User: A lysine lies on a strand of the bacterial protein Cupin, right where the heavy and light chains of an antibody Fv are modelled to meet it.

The target is: MAKLVDQPAQIKTTDHKIINEFIGRANSKTSSVSIALLESPVGWKEPGQVPGFAEYSVVLEGILHVETKTGSFDVNAGQAIIVEKDEWVRYSTPKKWTKYLAVCIPAFSPDKVYQDE

The starting antibody is: VH: QVQLLESGGKLVKPGGSLRLSCAASGFTFSDYSMIWIRQAPGKGLEWISYIFLYGGTTIYADSLMGRFTISRDNAKNSLYLQMNSLRTEDTAVYYCAREAGVEYGGYKIAVGFDHWGQGTLVTVSS VL: DIVMTQSPLSLPVTPGEPASISCRSSQSYNPNNEFQYLEWYLQKPGQSPQLLIYLASERFSGVPDRFSGSGSGTDFTLKISRVEAEDAGVYYCMQDRFTSLTFGGGTKVEIK

Folding the sequences together gives this model.
């Protein structure tokens, strides 16, 4: 059975990352997976976190910087990164405005995230 | 306590230029996005421009693009509006304001403007 | 641009009576999105605007509980359950959902 999701839920955070969630808890009321299109301004950064979900990010434009306990990555347009659940991670876009697709399994929830900085 | 103080408003002739300043105190200025809003005498509020906390990203109302430039200097806790090619319809009180953030649904959501300056009057007249 | 239309333009109110102000958006919000990016401000005579309501229905800190906001989609309402003399001024709604901002034209509340 197919369902059309005709509009995303837009979430505007104070750091001006724009989250357009098509599938997930805020829009389709889906808990098994979330799919969001994100736009992060140049210079955006967030605190480190230890999510209770796996996150799969595909960069469409720009460069997503991903810091882990063992090293860091610049994820360029046309590339993707896998961050397993329960691993410390810190995301930023220090060089360019960046547009990326994020898939979380299970669906993103703020209460499944521990932040320490 | 949070304070915003606009300055620089004065009488200018059409075609002239003017730079407005907004001095911020009582909060960590670099953590906040800032805005300019104006109000012509006896009229409503009109958004002019918006500058992100990251300093490099600016957004302008379509009708004012190209004539006005917003900027900030985080080391001086100051926001600026450079106005060029002024017209009589630019006569207004100009306010600066600070973007508000609230905890909602597990996010810190951007929800308008919680602190405004007292405004500075710009009069454009021959 | 998104147009925000307020009604009425002027609203004389007897102290102690309720007041209701309407704001209509030219483009519909997603009614299923719990984040309805619609704010209400009060500008008292001679003062700068002050934030009353955010996310259509949430009272900002320090705002009396006689103020309430509601609505989704295209139609939003600000209600004052019992108007007091200090509530006189011009009320503005504002949309801020698409990295642009639009104020309504304002509703002047006058105490009779």
């Amino acid at each position: 059975m197919a369902k059309l999701v005709d509009q995303p839920a837009q979430i505007k955070t104070t750091d001006h990352k724009i989250i357009n969630e098509f599938i997930g808890r805020a829009n389709s009321k889906t808990s098994s997976v979330s799919i969001a299109l994100l736009e992060s301004p140049v210079g955006w950064k967030e605190p480190g976190q230890v999510p209770g979900f796996a996150e799969y990010s595909v960069v469409l434009e720009g460069i997503l910087h991903v810091e882990t306990k063992t090293g860091s990555f610049d994820v360029n347009a046309g590339q993707a990164i896998i961050v397993e659940k329960d691993e410390w991670v810190r995301y930023s876009t220090p060089k360019k405005w960046t547009k990326y697709l994020a898939v979380c399994i299970p669906a993103f929830s703020p209460d499944k995230v521990y932040q320490d900085e | 306590q949070v304070q915003l103080l606009e300055s620089g408003g004065k009488l200018v002739k059409p075609g002239g230029s003017l730079r407005l300043s907004c001095a911020a105190s009582g909060f960590t200025f670099s953590d906040y996005s800032m805005i300019w809003i104006r109000q012509a005498p006896g009229k409503g509020l009109e958004w002019i421009s918006y500058i992100f906390l990251y300093g490099g990203t600016t957004i302008y109302a379509d009708s004012l693009m190209g004539r006005f430039t917003i900027s900030r200097d985080n080391a001086k806790n100051s926001l600026y509006l450079q106005m060029n090619s002024l017209r009589t319809e630019d006569t207004a009180v100009y306010y600066c304001a600070r973007e508000a953030g609230v905890e909602y649904g597990g996010y810190k959501i951007a929800v308008g403007f919680d602190h405004w300056g007292q405004g500075t009057l710009v009069t454009v007249s021959s | 641009d998104i147009v925000m239309t307020q009604s009425p333009l002027s609203l004389p109110v007897t102290p102690g009576e309720p007041a209701s102000i309407s704001c209509r958006s030219s483009q519909s919000y997603n009614p299923n999105n719990e984040f309805q990016y619609l704010e209400w401000y009060l500008q008292k005579p001679g003062q700068s605007p002050q934030l009353l309501i955010y996310l259509a229905s949430e009272r900002f800190s320090g705002v009396p509980d006689r103020f309430s906001g509601s609505g989704s989609g295209t139609d939003f309402t600000l209600k004052i359950s019992r108007v007091e003399a200090e509530d006189a001024g011009v009320y503005y709604c504002m949309q801020d959902r698409f990295t642009s901002l639009t104020f309504g034209g304002g509703t002047k509340v006058e105490i009779k």

How do they fit together?

Advisor: That is target Lys12, whose backbone hydrogen-bonds to heavy Ala110 and light Tyr37. Nearby, the heavy chain surrounds target His16. Numbering is sequential along each chain. All structures and outcomes here are computed, with no measured affinity behind them.

User: With heavy Ser33Leu and Lys108Tyr, is the variant a stronger or weaker binder than the start?

Advisor: A far weaker one, by prediction. Originally, heavy Ser33 hydrogen-bonds to target His16, and heavy Lys108 pairs backbones with target Thr14. The variant cannot be placed reliably, so its contacts are unknown. Leucine may crowd a small polar site, but either swap could be responsible. The start remains the running best.

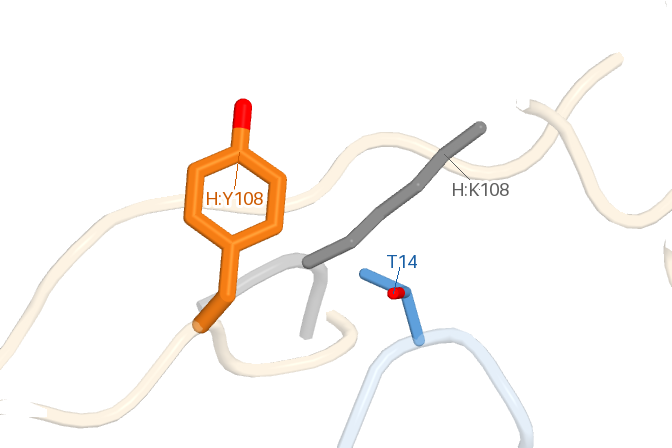
Heavy Lys108Tyr is shown beside target Thr14, with the old side chain gray, the new one orange and the target blue. Only one of the repeated predictions is pictured each time, with dashes for its possible hydrogen bonds; only those that persist from model to model count as bonds in the text.

User: Does heavy Tyr54Ala weaken the interaction?

Advisor: No, the predicted interaction is essentially unaffected. In CDR-H2, the tyrosine rests against target Asp15, Pro41, Gly43 and Trp44, whereas alanine makes no lasting contact. Some hydrogen bonds to target His16 also go. Meanwhile, heavy Tyr104 gains contact with target Phe108 and Pro110, which may compensate. The swap is not kept.

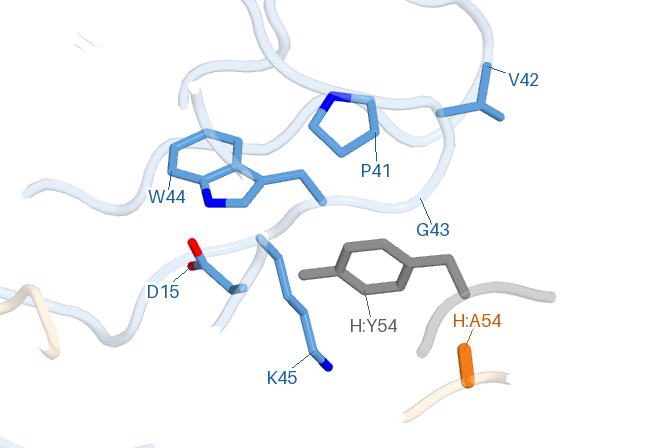
Heavy Tyr54Ala is shown with target Asp15 and the stretch from Pro41 to Lys45.

User: Describe the change in predicted affinity from heavy Gly56Asn and Tyr107Phe.

Advisor: Predicted affinity rises. Heavy position 56 has no consistent contact before or after. In CDR-H3, the ring at 107 keeps target Ile11 and Phe108, leaves Pro110, and reaches Thr13 and Ile19. Elsewhere, heavy Tyr104 settles against target Phe108 and Pro110, and light Glu34 pairs backbones with target Ala26. Losing the hydroxyl plausibly suits this largely hydrophobic patch, though neither swap is tested alone. Both enter the running best.

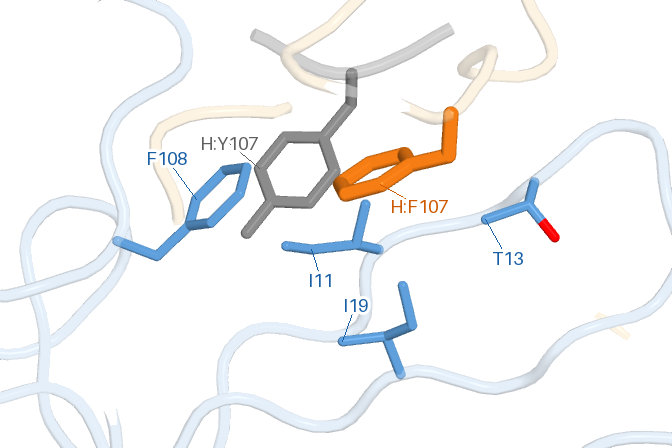
Heavy Tyr107Phe is shown among target Ile11, Thr13, Ile19 and Phe108, with the earlier binder overlaid on the variant's pose.

User: Tell me what heavy Ile109Tyr with light Phe98Met does to affinity.

Advisor: It lowers predicted affinity sharply. Heavy Ile109 only grazes the target strand from Ile11 to Thr14, and light Phe98 leans on target Gln10. No dependable arrangement emerges for the variant. A bulky tyrosine might disturb the backbone pairing on either side of it, but that is conjecture. Both swaps are dropped.

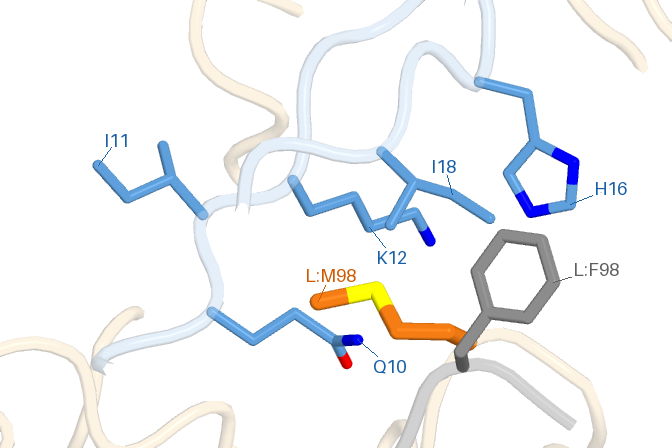
Light Phe98Met is shown near target Gln10, Lys12, His16 and Ile18.

User: Do heavy Phe52Met and light Phe35Thr make a stronger binder than the running best, or a weaker one?

Advisor: A much weaker one is predicted. Heavy Phe52 lies against target His16, and light Phe35 covers target Ile11 and Ala26. The variant's placement is too uncertain to read. Flexible methionine and small threonine may be poor substitutes for flat rings, though their effects cannot be separated. Neither is kept.

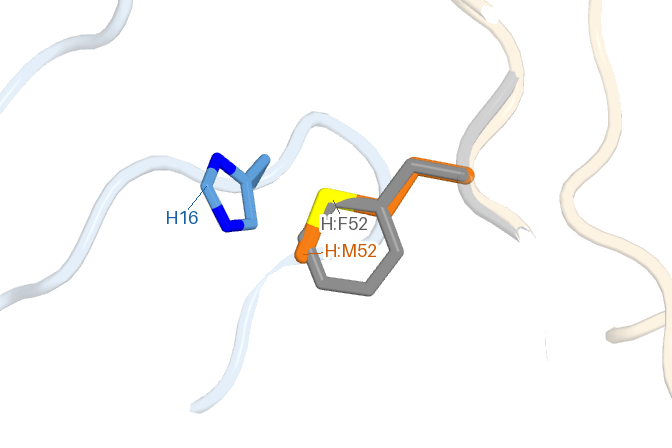
Heavy Phe52Met is shown beside target His16, with the variant overlaid on the earlier design's pose.

User: Does light Tyr37His weaken the interaction?

Advisor: No, the modelled interaction tightens. This CDR-L1 tyrosine hydrogen-bonds to the backbone of target Gln10 and Lys12. Histidine gives up the former bond but keeps its bond and packing with Lys12. The lysine's salt bridge moves from light Asp96 to heavy Glu99, and heavy Ser33 gains a bond to the backbone of target Thr14. The smaller ring may let the strand seat better between the chains. This swap is carried forward.

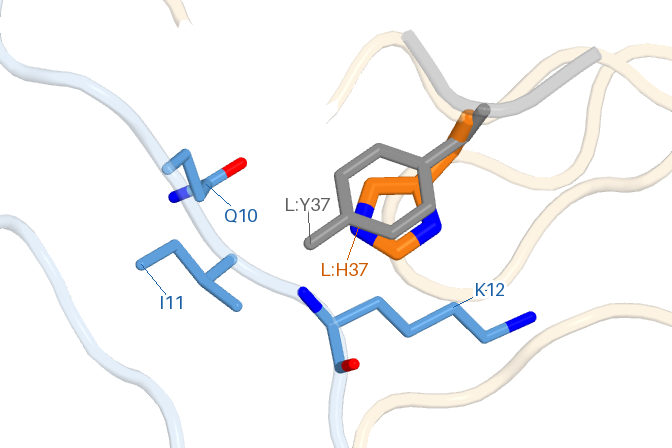
Light Tyr37His is shown against target Gln10, Ile11 and Lys12.

User: How does predicted affinity change with heavy Tyr50Phe and light Asn32Pro?

Advisor: Predicted affinity falls steeply. Heavy Tyr50 touches target Lys12, and the backbone of light Asn32 hydrogen-bonds to target Lys29. The variant yields no trustworthy structure. Proline removes a backbone NH and restricts the loop's shape, while phenylalanine removes a hydroxyl near a charge, so either could matter. The running best stands.

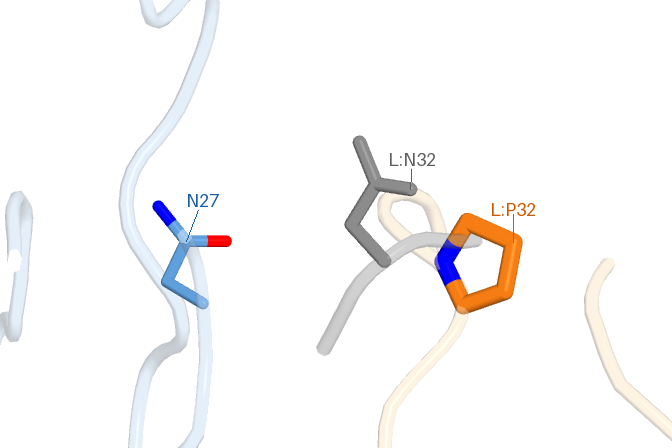
Light Asn32Pro is shown near target Asn27.

User: Tell me what light Asn30Thr and Asn33Gln do to affinity.

Advisor: They lower it greatly in the prediction. Light Asn30 rests on target Gln7 and hydrogen-bonds to target Asn27 and the Pro8 backbone, whereas threonine merely brushes Gln7. Light Gln33 preserves the asparagine's contacts with target Ala9 and the Gln10 backbone. That makes the lost bonds at position 30 the likelier cause, although this step does not isolate it. Both swaps are discarded.

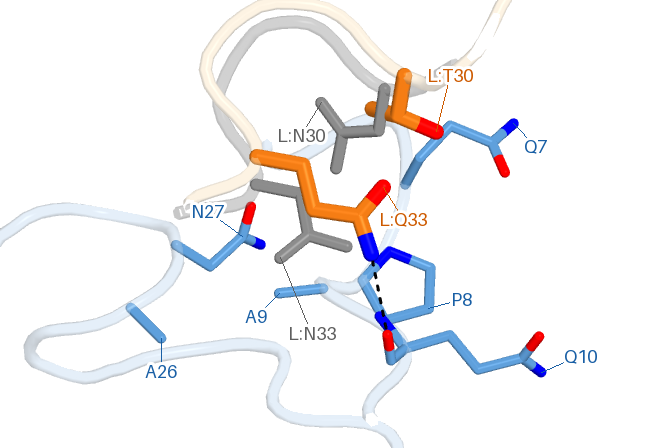
Light Asn30Thr and Asn33Gln are shown with target Gln7 through Gln10, Ala26 and Asn27.

User: Which better describes light Thr99Asp, a stronger binder or a weaker one?

Advisor: Neither; it is expected to bind about equally. Neither side chain holds a contact with the target from this CDR-L3 position. Nearby, light Asp96 trades its backbone hydrogen bond to target Lys12 for a salt bridge and packing, perhaps an even exchange. The running best is unchanged.

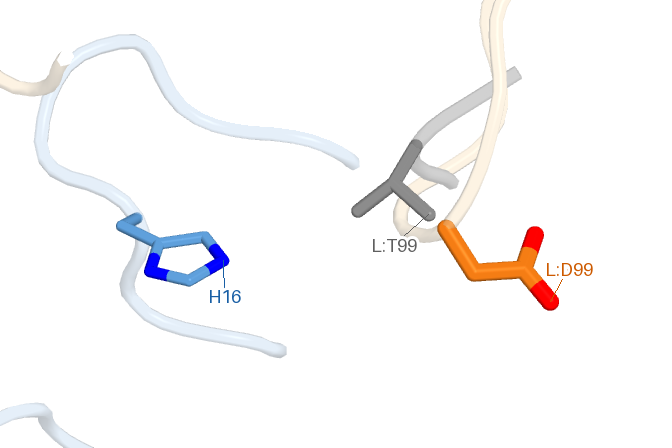
Light Thr99Asp is shown with target His16.

User: Do heavy Gly106Pro and light Phe98Pro weaken the interaction?

Advisor: No, it is predicted to tighten. Heavy Gly106 only skims target Glu46 and Gln115, whereas proline nestles against Glu46, Gln49, Phe108 and Val113. Light Pro98 keeps the contact with target Gln10 and adds Lys12 and Ile18. Light Asp96 again trades its backbone bond for a salt bridge to target Lys12. The prolines may both fill space and steady their loops, with the credit undivided. Both join the running best.

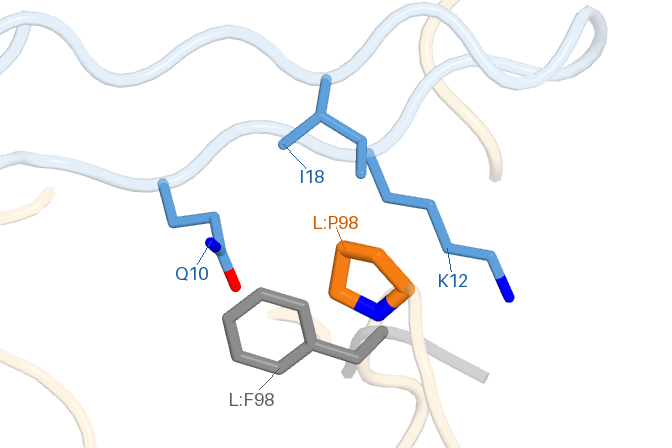
Light Phe98Pro is shown with target Gln10, Lys12 and Ile18.

User: Describe the change in predicted affinity from light Arg97Thr.

Advisor: Predicted affinity falls. Both side chains scarcely reach target Lys12, so direct contacts do not explain it. Light Asn30 shifts from target Gln7 and Pro8 to the Gln10 backbone, suggesting that the arginine helps position neighbouring CDR-L1. Arginine stays.

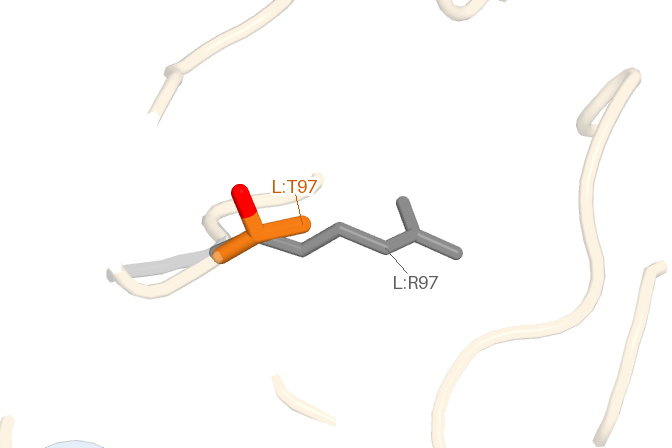
Light Arg97Thr is shown with no target residue close enough to draw.

User: What do heavy Thr57Val and light Thr99Asp do to affinity?

Advisor: They raise the computed affinity. Heavy Thr57 hardly meets target His16, while valine, with a methyl in place of the hydroxyl, sits against it. Heavy Tyr50 gains a hydrogen bond to target Lys12, and heavy Phe52 reaches target Asp15. Light Asp99 still has no stable contact and is about neutral alone in an earlier step, so valine is the likelier contributor. Both are carried forward.

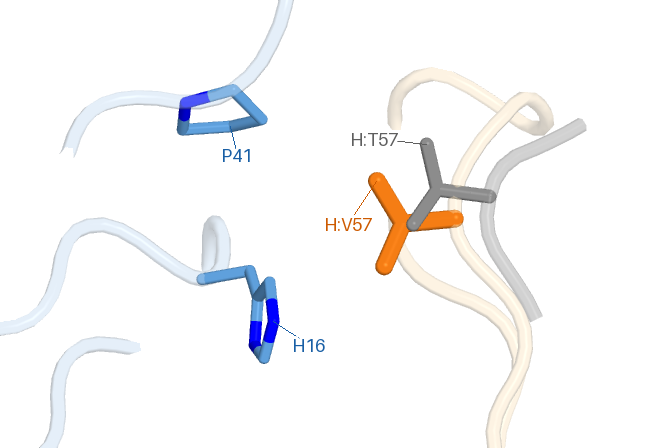
Heavy Thr57Val is shown beside target His16 and Pro41.

User: Is a variant with heavy Tyr54Ile and light Pro98Phe stronger or weaker than the running best?

Advisor: Far weaker, as modelled. Isoleucine loses the tyrosine's packing with target Asp15, Pro41, Gly43 and Trp44, and its hydrogen bond to the Lys45 backbone. Light Phe98 touches the same residues as proline, but heavy Tyr50 loses its bond to target Lys12. Since alanine at heavy 54 is tolerated in the starting design, the missing ring may not be the whole explanation. Isoleucine's branching, the changed background or the lost proline could contribute. Neither swap is kept.

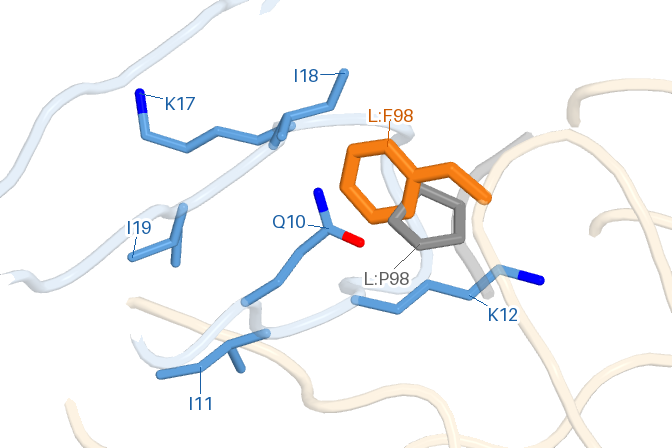
Light Pro98Phe is shown with target Gln10 through Lys12 and Lys17 through Ile19.

User: Do heavy Pro106Thr and Ile109Val weaken the interaction?

Advisor: Yes, they weaken the predicted interaction. Threonine hydrogen-bonds to target Glu46 and touches Gln49 and Gln115, but lacks proline's contacts with Phe108 and Val113. Valine, like isoleucine, meets target Ile11. Heavy Ser33 and Tyr50 also lose hydrogen bonds. The new polar contact may not repay the lost hydrophobic packing, though valine could share the blame. Both are set aside.

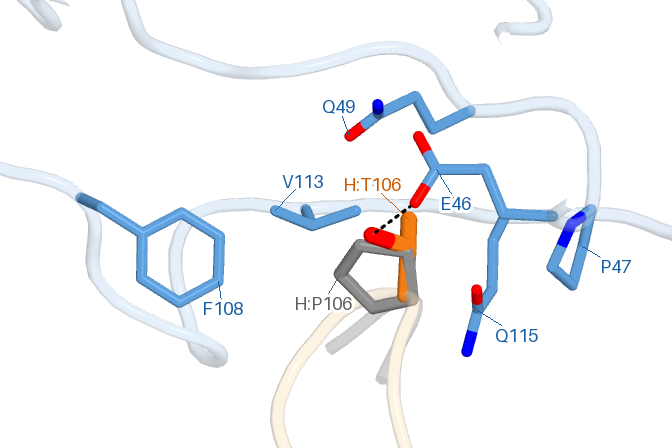
Heavy Pro106Thr is shown among target Glu46, Gln49, Phe108, Val113 and Gln115.

User: Describe how predicted affinity responds to heavy Tyr54Arg and Tyr104Phe.

Advisor: Predicted affinity falls. Of the tyrosine's partners, arginine retains only target Gly43, while heavy Phe104 still lies against target Phe108 and Pro110. Heavy Tyr50 also lets go of target Lys12. Given the neutral alanine result, a long charged side chain may unsettle this region, but the missing hydroxyl at heavy 104 cannot be excluded. The running best keeps both tyrosines.

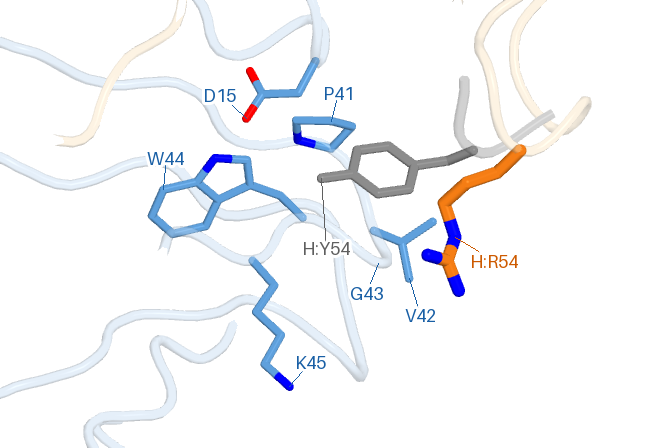
Heavy Tyr54Arg is shown with target Asp15, Pro41, Gly43, Trp44 and Lys45.

User: Which design comes out best overall, and what does this target want?

Advisor: The best carries heavy Gly56Asn, Thr57Val, Gly106Pro and Tyr107Phe, with light Tyr37His, Phe98Pro and Thr99Asp. It is predicted to bind far better than the start, through a confidently modelled interface.

Its sequence is: VH: QVQLLESGGKLVKPGGSLRLSCAASGFTFSDYSMIWIRQAPGKGLEWISYIFLYGNVTIYADSLMGRFTISRDNAKNSLYLQMNSLRTEDTAVYYCAREAGVEYGPFKIAVGFDHWGQGTLVTVSS VL: DIVMTQSPLSLPVTPGEPASISCRSSQSYNPNNEFQHLEWYLQKPGQSPQLLIYLASERFSGVPDRFSGSGSGTDFTLKISRVEAEDAGVYYCMQDRPDSLTFGGGTKVEIK

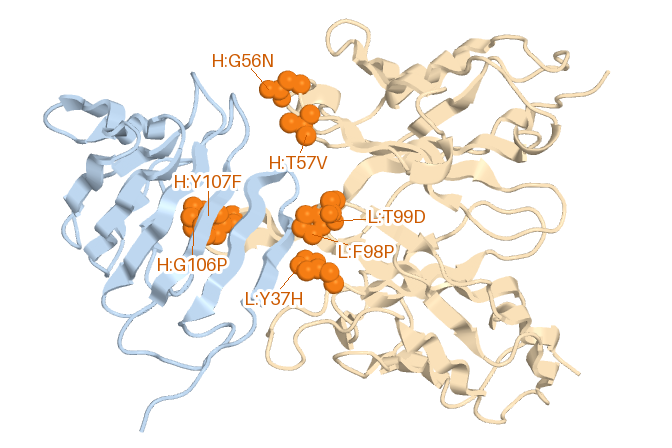
The whole final complex is shown with the target pale blue, the binder pale orange and the side chains that differ from the start as orange spheres.

The predictions favor a binder that follows the target's strand backbone, with heavy Lys108 and Ala110 pairing to target Thr14 and Lys12. Around that lysine they favor histidine over tyrosine at light 37, the only gain traced to a single swap. Acidic heavy Glu99 and light Asp96 meet its charge, and heavy Tyr50 adds a hydrogen bond.

On the flanks, they favor nonpolar packing, although the evidence comes from paired swaps. Heavy Pro106 and Phe107 join Tyr104 around target Phe108, light Pro98 meets target Ile18, heavy Phe52 and Val57 cover target His16, and light Phe35 covers target Ile11. Short amides suit the edges, where light Asn30 bonds to target Gln7, Pro8 and Asn27, and heavy Asn56 now reaches the backbone of target Val42.

The predictions disfavor threonine at light 97, even though the arginine there makes little contact. With less certainty about each individual swap, they argue against enlarging heavy 33 or 109, removing the rings at heavy 52 and light 35, disturbing the CDR-L1 asparagines, giving up either new proline, or putting isoleucine or arginine at heavy 54.